Mutating a minibinder against the transcriptional regulator ImmR

The binder covers a compact surface near the N-terminus of ImmR, an HTH-type transcriptional regulator from Roseburia. This surface consists of the end of one helix, a short loop and the beginning of the next helix. Arginines give both flanks a positive charge, and between them lie an isoleucine, two asparagines and the cysteine, leucine and serine of the loop.

Target sequence: MEADSLGKKIRRLRINNCLSQARLAEAVDVSTNYIGQIERGDRTPSLDTVIALCNALHASVDYVVSDDISTRDDEIMTDIRAQLVKLTPDEKQYFYHMIVSYIQLKEENARAQKKEP

Starting minibinder, 65 residues: SSEIYRLARSHGIEPRIAGGDIALGLAVRDGEEVFILIDSNGDEDILTEEEAAELYREYKRRLAQ

A model of the two together, with the target as the first chain:
Amino acid sequence: MEADSLGKKIRRLRINNCLSQARLAEAVDVSTNYIGQIERGDRTPSLDTVIALCNALHASVDYVVSDDISTRDDEIMTDIRAQLVKLTPDEKQYFYHMIVSYIQLKEENARAQKKEP
Amino acid sequence: SSEIYRLARSHGIEPRIAGGDIALGLAVRDGEEVFILIDSNGDEDILTEEEAAELYREYKRRLAQ
Repeated sequence: MEADSLGKKIRRLRINNCLSQARLAEAVDVSTNYIGQIERGDRTPSLDTVIALCNALHASVDYVVSDDISTRDDEIMTDIRAQLVKLTPDEKQYFYHMIVSYIQLKEENARAQKKEP
Repeated sequence: SSEIYRLARSHGIEPRIAGGDIALGLAVRDGEEVFILIDSNGDEDILTEEEAAELYREYKRRLAQ
């Protein structure tokens, strides 16, 4: 089957954050052994623990609990979310407007190219 | 030269990266060459080749910033 388990997703995110199991355990106030158990699939964490892990790893709960395997896009979105945490609300709004403006320009350029020949 | 670099070598790990409180390197465990992530507590986390490559890429990205 193509779906990654919750534990595999947590482990991948931890490694991508350059964290030891001990550091992640410290960040969410659990034992290092408990992190290992979660990652191996030996223990199913509570929703509260999942939320804490997602916050520490700057990941969405939806990504972590879903059976979706769209890994490249999910990794980029996780990285973007992690950077957005560093922004003020005003800065986030500016970034949002930049994205929308870029998409509108792309759509306008695609239409103009179709009409020019 | 770093304390984590020396700790890795004391565990038989040939470090590829070492910084802060972690090191990633190659070691032999049970007759197999494996990638190991070791922390300042001396705890070893055996990584797959894919996981080690991802850690290495991310670590290099952080150093380039």

Everything said here about structures and binding comes from computational prediction, with nothing measured by experiment.

In the starting model, binder Asp21 forms a salt bridge with target Arg23 on one flank, and binder Asp39 rests against target Ser20. On the other flank, binder Asp45 pairs with target Arg11 and Arg14, while the binder's Glu51 and the backbone of its Ile46 also engage Arg11. Across the middle, the binder's second helix lies along target Ile15, Asn17 and Cys18.

Each mutant is made from, and compared with, the best design so far, called the reference. The starting design is the first reference.

1. D39T gives a far poorer predicted binder. Asp39, on the binder's third strand, sits against target Ser20, and with threonine in its place the binder cannot be positioned with confidence. Threonine has no charge and branches close to the backbone, so either its chemistry or its shape could be at fault. Asp39 stays.

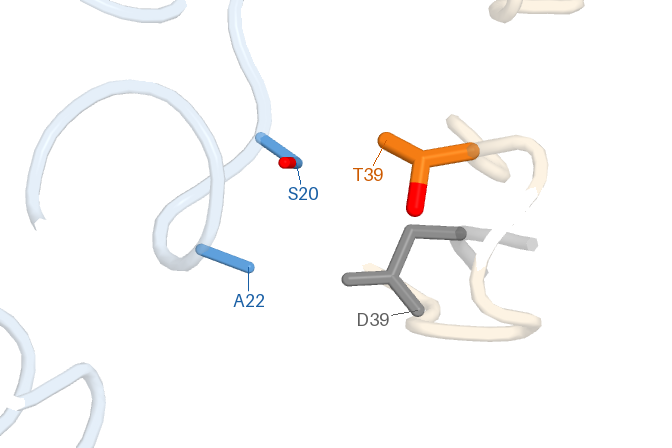
The D39T mutation beside target Ser20 and Ala22, with the old side chain in gray, the new one in orange and target residues in blue. Each close-up shows one of several predicted models, with close polar atoms joined by dashes; the description keeps to bonds found in a majority of the models.

2. The D21K mutant is predicted to bind much more weakly. In the reference, Asp21 reaches from a binder loop to form a salt bridge with target Arg23. Lysine reverses the charge, which probably turns attraction into repulsion, although the modelled complex is too uncertain to show where the new side chain goes. The reference is unchanged.

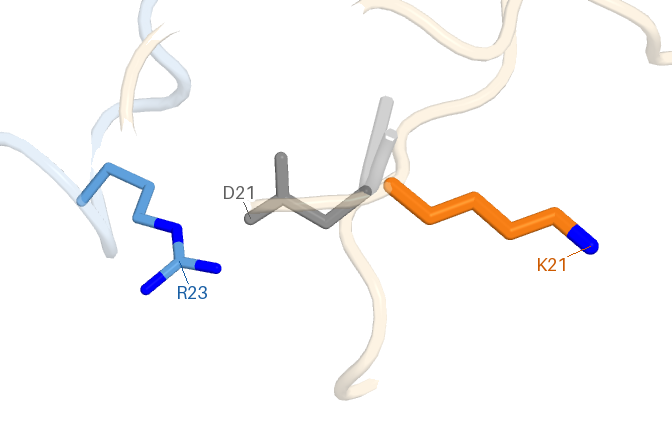
D21K and target Arg23, with the mutant laid onto the reference pose.

3. D21Y and Y59V together are predicted to be deleterious. Tyrosine at binder position 21 cannot form the salt bridge to target Arg23, while valine shortens a residue of the second helix that only grazed target Cys18. No reliable binding arrangement emerges. The lost charge pair is the likelier cause, but the two effects cannot be separated, and neither mutation is kept.

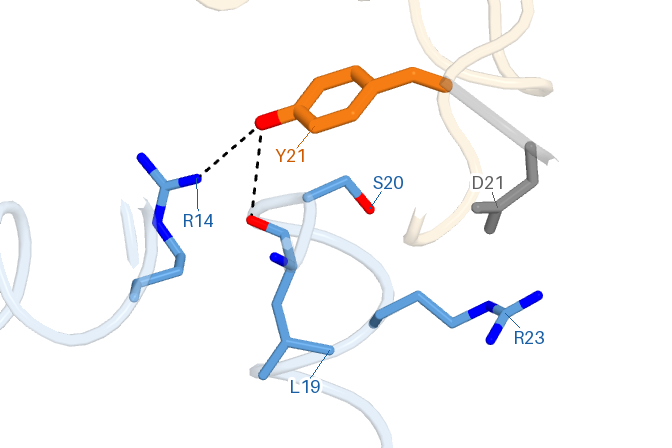
D21Y among target Arg14, Leu19, Ser20 and Arg23.

4. E58N makes a better predicted binder. Glu58, on the binder's second helix, lay against target Cys18, whereas Asn58 contacts target Asn16 and hydrogen bonds to it. Binder Glu54, one turn away, gains a hydrogen bond to Asn16 as well. A short, neutral amide can both donate and accept hydrogen bonds, which plausibly suits this uncharged helix end better than a carboxylate does. This mutant becomes the reference.

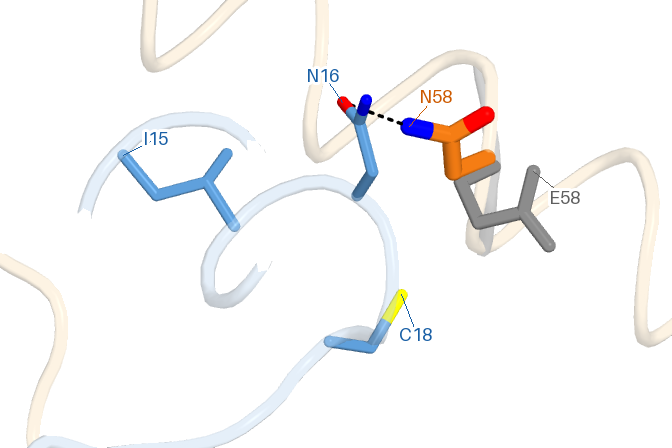
E58N with target Ile15, Asn16 and Cys18.

5. Combining D45S with N58V is predicted to weaken binding greatly. Asp45, on the binder's fourth strand, bridged target Arg11 and Arg14 and touched Gln21, while binder Asn58 hydrogen bonded to target Asn16. Serine lacks the charge for the first job and valine lacks the polar group for the second. Either loss could explain why the model no longer places the binder with any certainty, and both mutations are dropped.

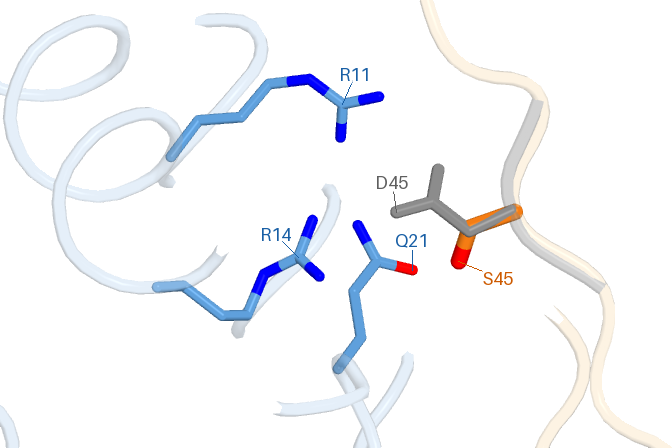
D45S near target Arg11, Arg14 and Gln21, with the mutant superimposed on the reference pose.

6. E54H is predicted to be strongly deleterious. Glu54, on the binder's second helix, lay against target Asn16 and hydrogen bonded to it. Histidine only brushes that residue, and binder Asn58 loses its packing against Asn16 too. The rigid ring seems to fit poorly here and to disturb the neighbouring contact. The reference keeps Glu54.

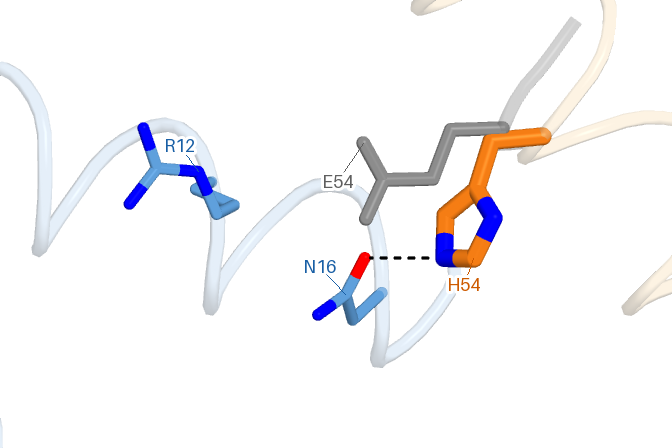
E54H with target Arg12 and Asn16.

7. With L55F, the design is predicted to bind more tightly. Leucine and phenylalanine at this position on the second helix both contact target Ile15 and Cys18, a small nonpolar patch. Meanwhile Ile22, on the binder's second strand, shifts from target Cys18 to Ser20. The larger ring may cover the patch more fully or seat the binder a little differently, though the contacts do not settle which. L55F joins E58N in the reference.

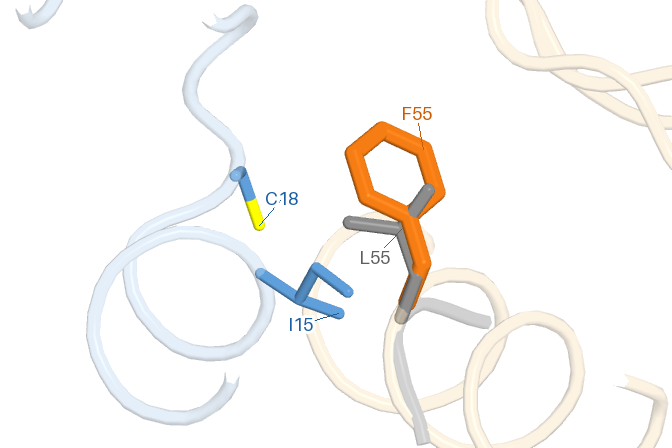
L55F against target Ile15 and Cys18.

8. The D39N mutant is a much poorer predicted binder. In the current reference, binder Asp39 packs against target Ser20 and hydrogen bonds to it, but Asn39 makes only glancing contact with Ser20 and Ala22. Asparagine is nearly the same shape as aspartate, so the result points to the carboxylate, a stronger hydrogen bond acceptor than an amide. That reading also fits D39T, and Asp39 is retained.

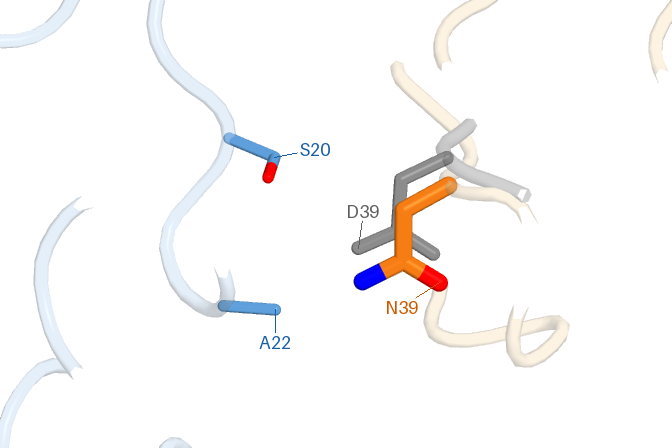
D39N next to target Ser20 and Ala22.

9. D45Q is predicted to bind far more weakly. Binder Asp45 forms salt bridges with target Arg11 and Arg14, and the glutamine mutant has no dependable placement on the target. Neutralizing this position might look useful, since Asp45 also lies near the like charge of target Glu39. The attraction to the arginines apparently outweighs that repulsion, which would fit the earlier mutant containing D45S as well. The reference stands.

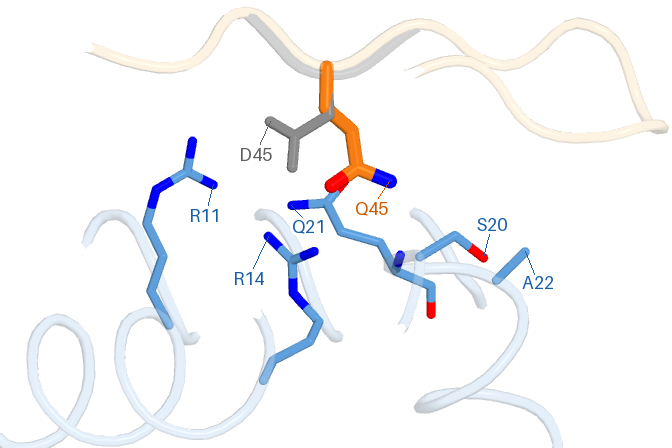
D45Q overlaid on the reference pose, with target Arg11, Arg14, Ser20, Gln21 and Ala22.

10. R62A is predicted to be neutral. Arg62, near the end of the binder's second helix, hydrogen bonds to the backbone of target Asn17 and leans on Cys18, whereas alanine makes no consistent contact. An interaction seen in a model can thus add little, perhaps because ordering and desolvating a long, flexible side chain costs about as much as the contact returns. With no gain, the reference keeps Arg62.

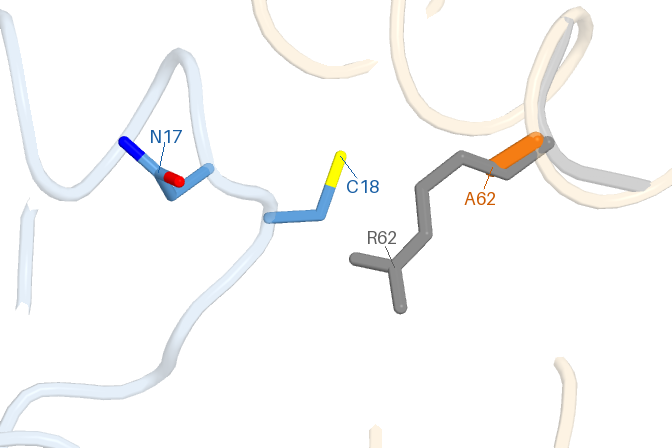
R62A beside target Asn17 and Cys18.

11. The pair D21A and F55V yields a far poorer predicted binder. Alanine removes the binder's salt bridge to target Arg23, and valine puts a small, branched side chain where the ring covered target Ile15 and Cys18. The resulting complex is too uncertain for its contacts to be read, and either mutation or both could be responsible. Neither is carried forward.

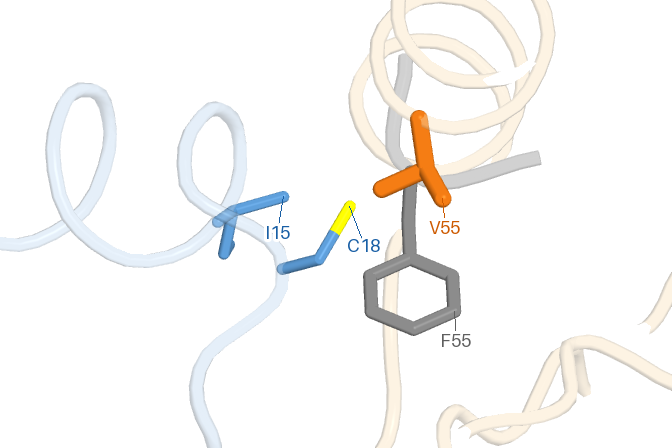
F55V with target Ile15 and Cys18.

12. E54V together with Y59M is predicted to be beneficial. In the reference, binder Glu54 by now only rests against target Asn16, without its earlier hydrogen bond. Val54 keeps that contact and also reaches target Ile15. Further along the binder helix, Met59 lies against target Cys18, as Tyr59 does in the reference. Valine may extend the nonpolar contact, and flexible methionine may settle more easily against the cysteine, but neither is tested alone. Both enter the reference.

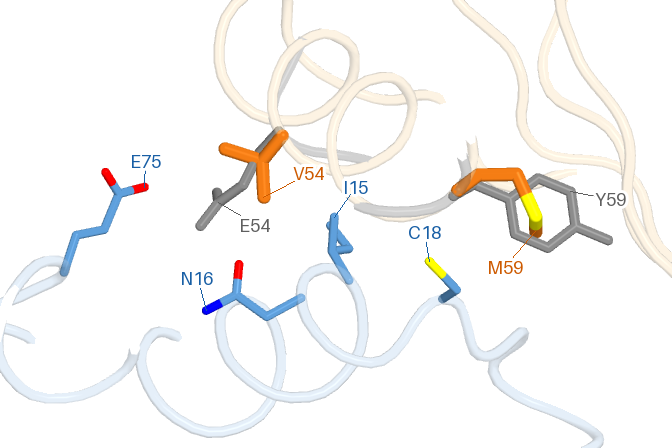
E54V and Y59M with target Ile15, Asn16, Cys18 and Glu75, the earlier binder laid onto the mutant's pose.

13. F55Y leaves predicted binding about the same. In this reference, binder Phe55 contacts target Cys18, while Tyr55 contacts both Ile15 and Cys18. Elsewhere, binder Ser40 gains a hydrogen bond to target Arg23. The site seems to have room for the hydroxyl group, but the added contacts bring no clear advantage, so Phe55 stays.

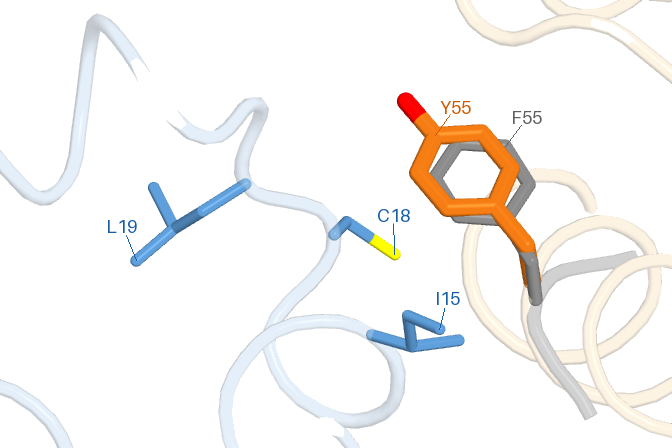
F55Y near target Ile15, Cys18 and Leu19.

14. The D21I mutant is predicted to bind much more weakly. Isoleucine hardly reaches target Arg23 and cannot replace the salt bridge, and binder Asp39 also loses its hydrogen bond to target Ser20. Unlike D21K, this single mutation removes the negative charge without adding a positive one. It suggests that the salt bridge matters in its own right, in line with every other substitution at position 21. Asp21 remains.

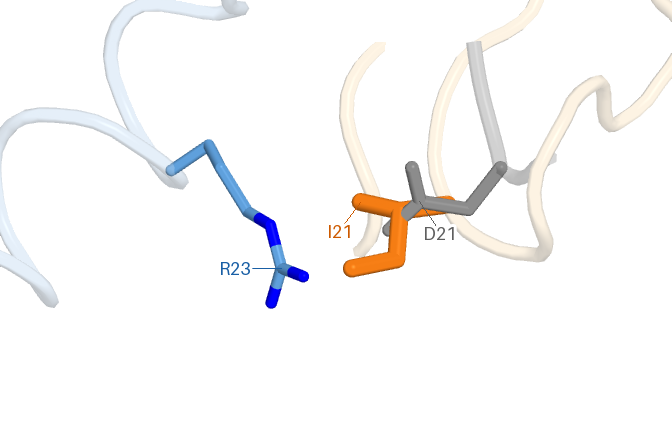
D21I facing target Arg23.

15. R62L makes no appreciable difference to predicted binding. Leucine preserves the binder's contact with target Cys18 but gives up the hydrogen bond to the backbone of Asn17. Taken with R62A, this implies that position 62 contributes little through either interaction. The reference is unchanged.

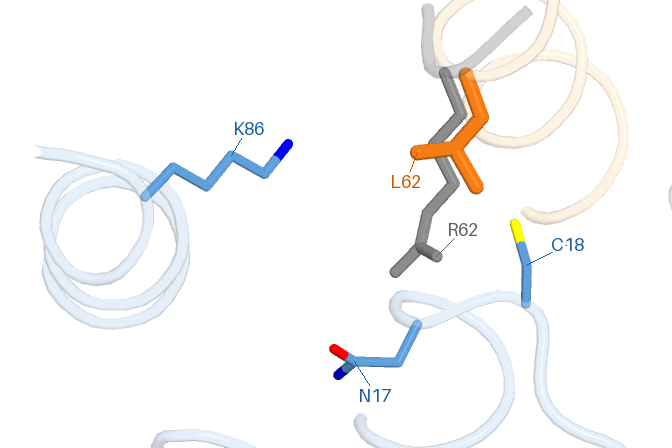
R62L alongside target Asn17 and Cys18.

16. F55L, which restores the starting residue, is predicted to be neutral. Leucine touches target Cys18 just as phenylalanine does. Binder Ile22 moves from target Leu19 and Ser20 back to Cys18, while binder Leu37 picks up Ser20 and binder Asp21 adds packing against Arg23. Phenylalanine was favored over leucine in mutant 7, but its helical neighbours at 54 and 59 have since changed and may now make the ring less important. The reference keeps Phe55.

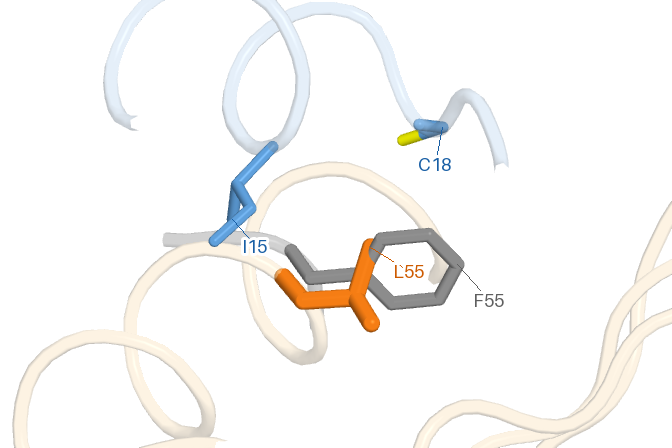
F55L with target Ile15 and Cys18.

17. F55I combined with R62I is predicted to be highly deleterious. Binder Ile55 contacts target Ile15 and Cys18, but Ile62 finds no lasting partner. Binder Met59 loses target Cys18, which binder Ile22 and Asn58 now touch instead, and Ile22 leaves target Leu19 and Ser20. These shifts do not readily explain so large a drop. Since leucine is tolerated at each position separately, isoleucine's branching next to the backbone may fit this helix poorly, or the two changes may be costly only together. Neither is adopted.

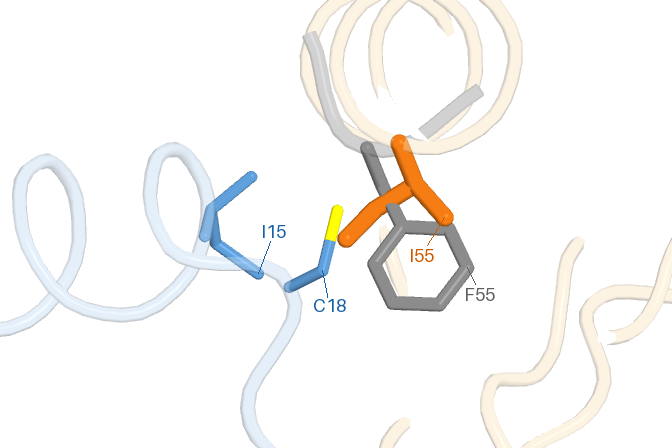
F55I beside target Ile15 and Cys18.

The best design overall is mutant 12, which carries E54V, L55F, E58N and Y59M, all on the second helix. It is a far better predicted binder than the starting design, and its interface is modelled with confidence.

Final sequence: SSEIYRLARSHGIEPRIAGGDIALGLAVRDGEEVFILIDSNGDEDILTEEEAAVFYRNMKRRLAQ

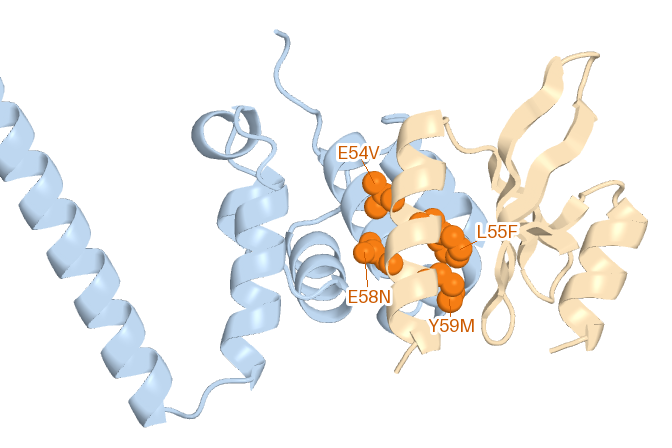
The whole final complex, with the target in pale blue, the binder in pale orange and the side chains that differ from the start as orange spheres.

Against this target, the predictions favor a binder anchored by three aspartates. Binder Asp21 pairs with target Arg23, Asp39 hydrogen bonds to target Ser20, and Asp45 bridges target Arg11 and Arg14. Every mutant lacking one of them is a poorer predicted binder, even when the replacement is a similar amide. Binder Glu51 and the Ile46 backbone also hold target Arg11, and binder Ile22 lies against target Leu19 and Ser20, though none of these three positions is varied.

Between the charged flanks, the predictions favor a largely uncharged helical face over target Ile15, Asn16 and Cys18. On the binder, this means asparagine at 58 to hydrogen bond with the backbone of target Asn16, valine at 54 and methionine at 59 as a pair, and phenylalanine, tyrosine or leucine at 55 once that pair is present. Position 62 accepts arginine, alanine or leucine about equally. The changes to avoid, as modelled, are removing or reversing the charge of an anchoring aspartate, placing histidine at 54, and putting isoleucine at both 55 and 62.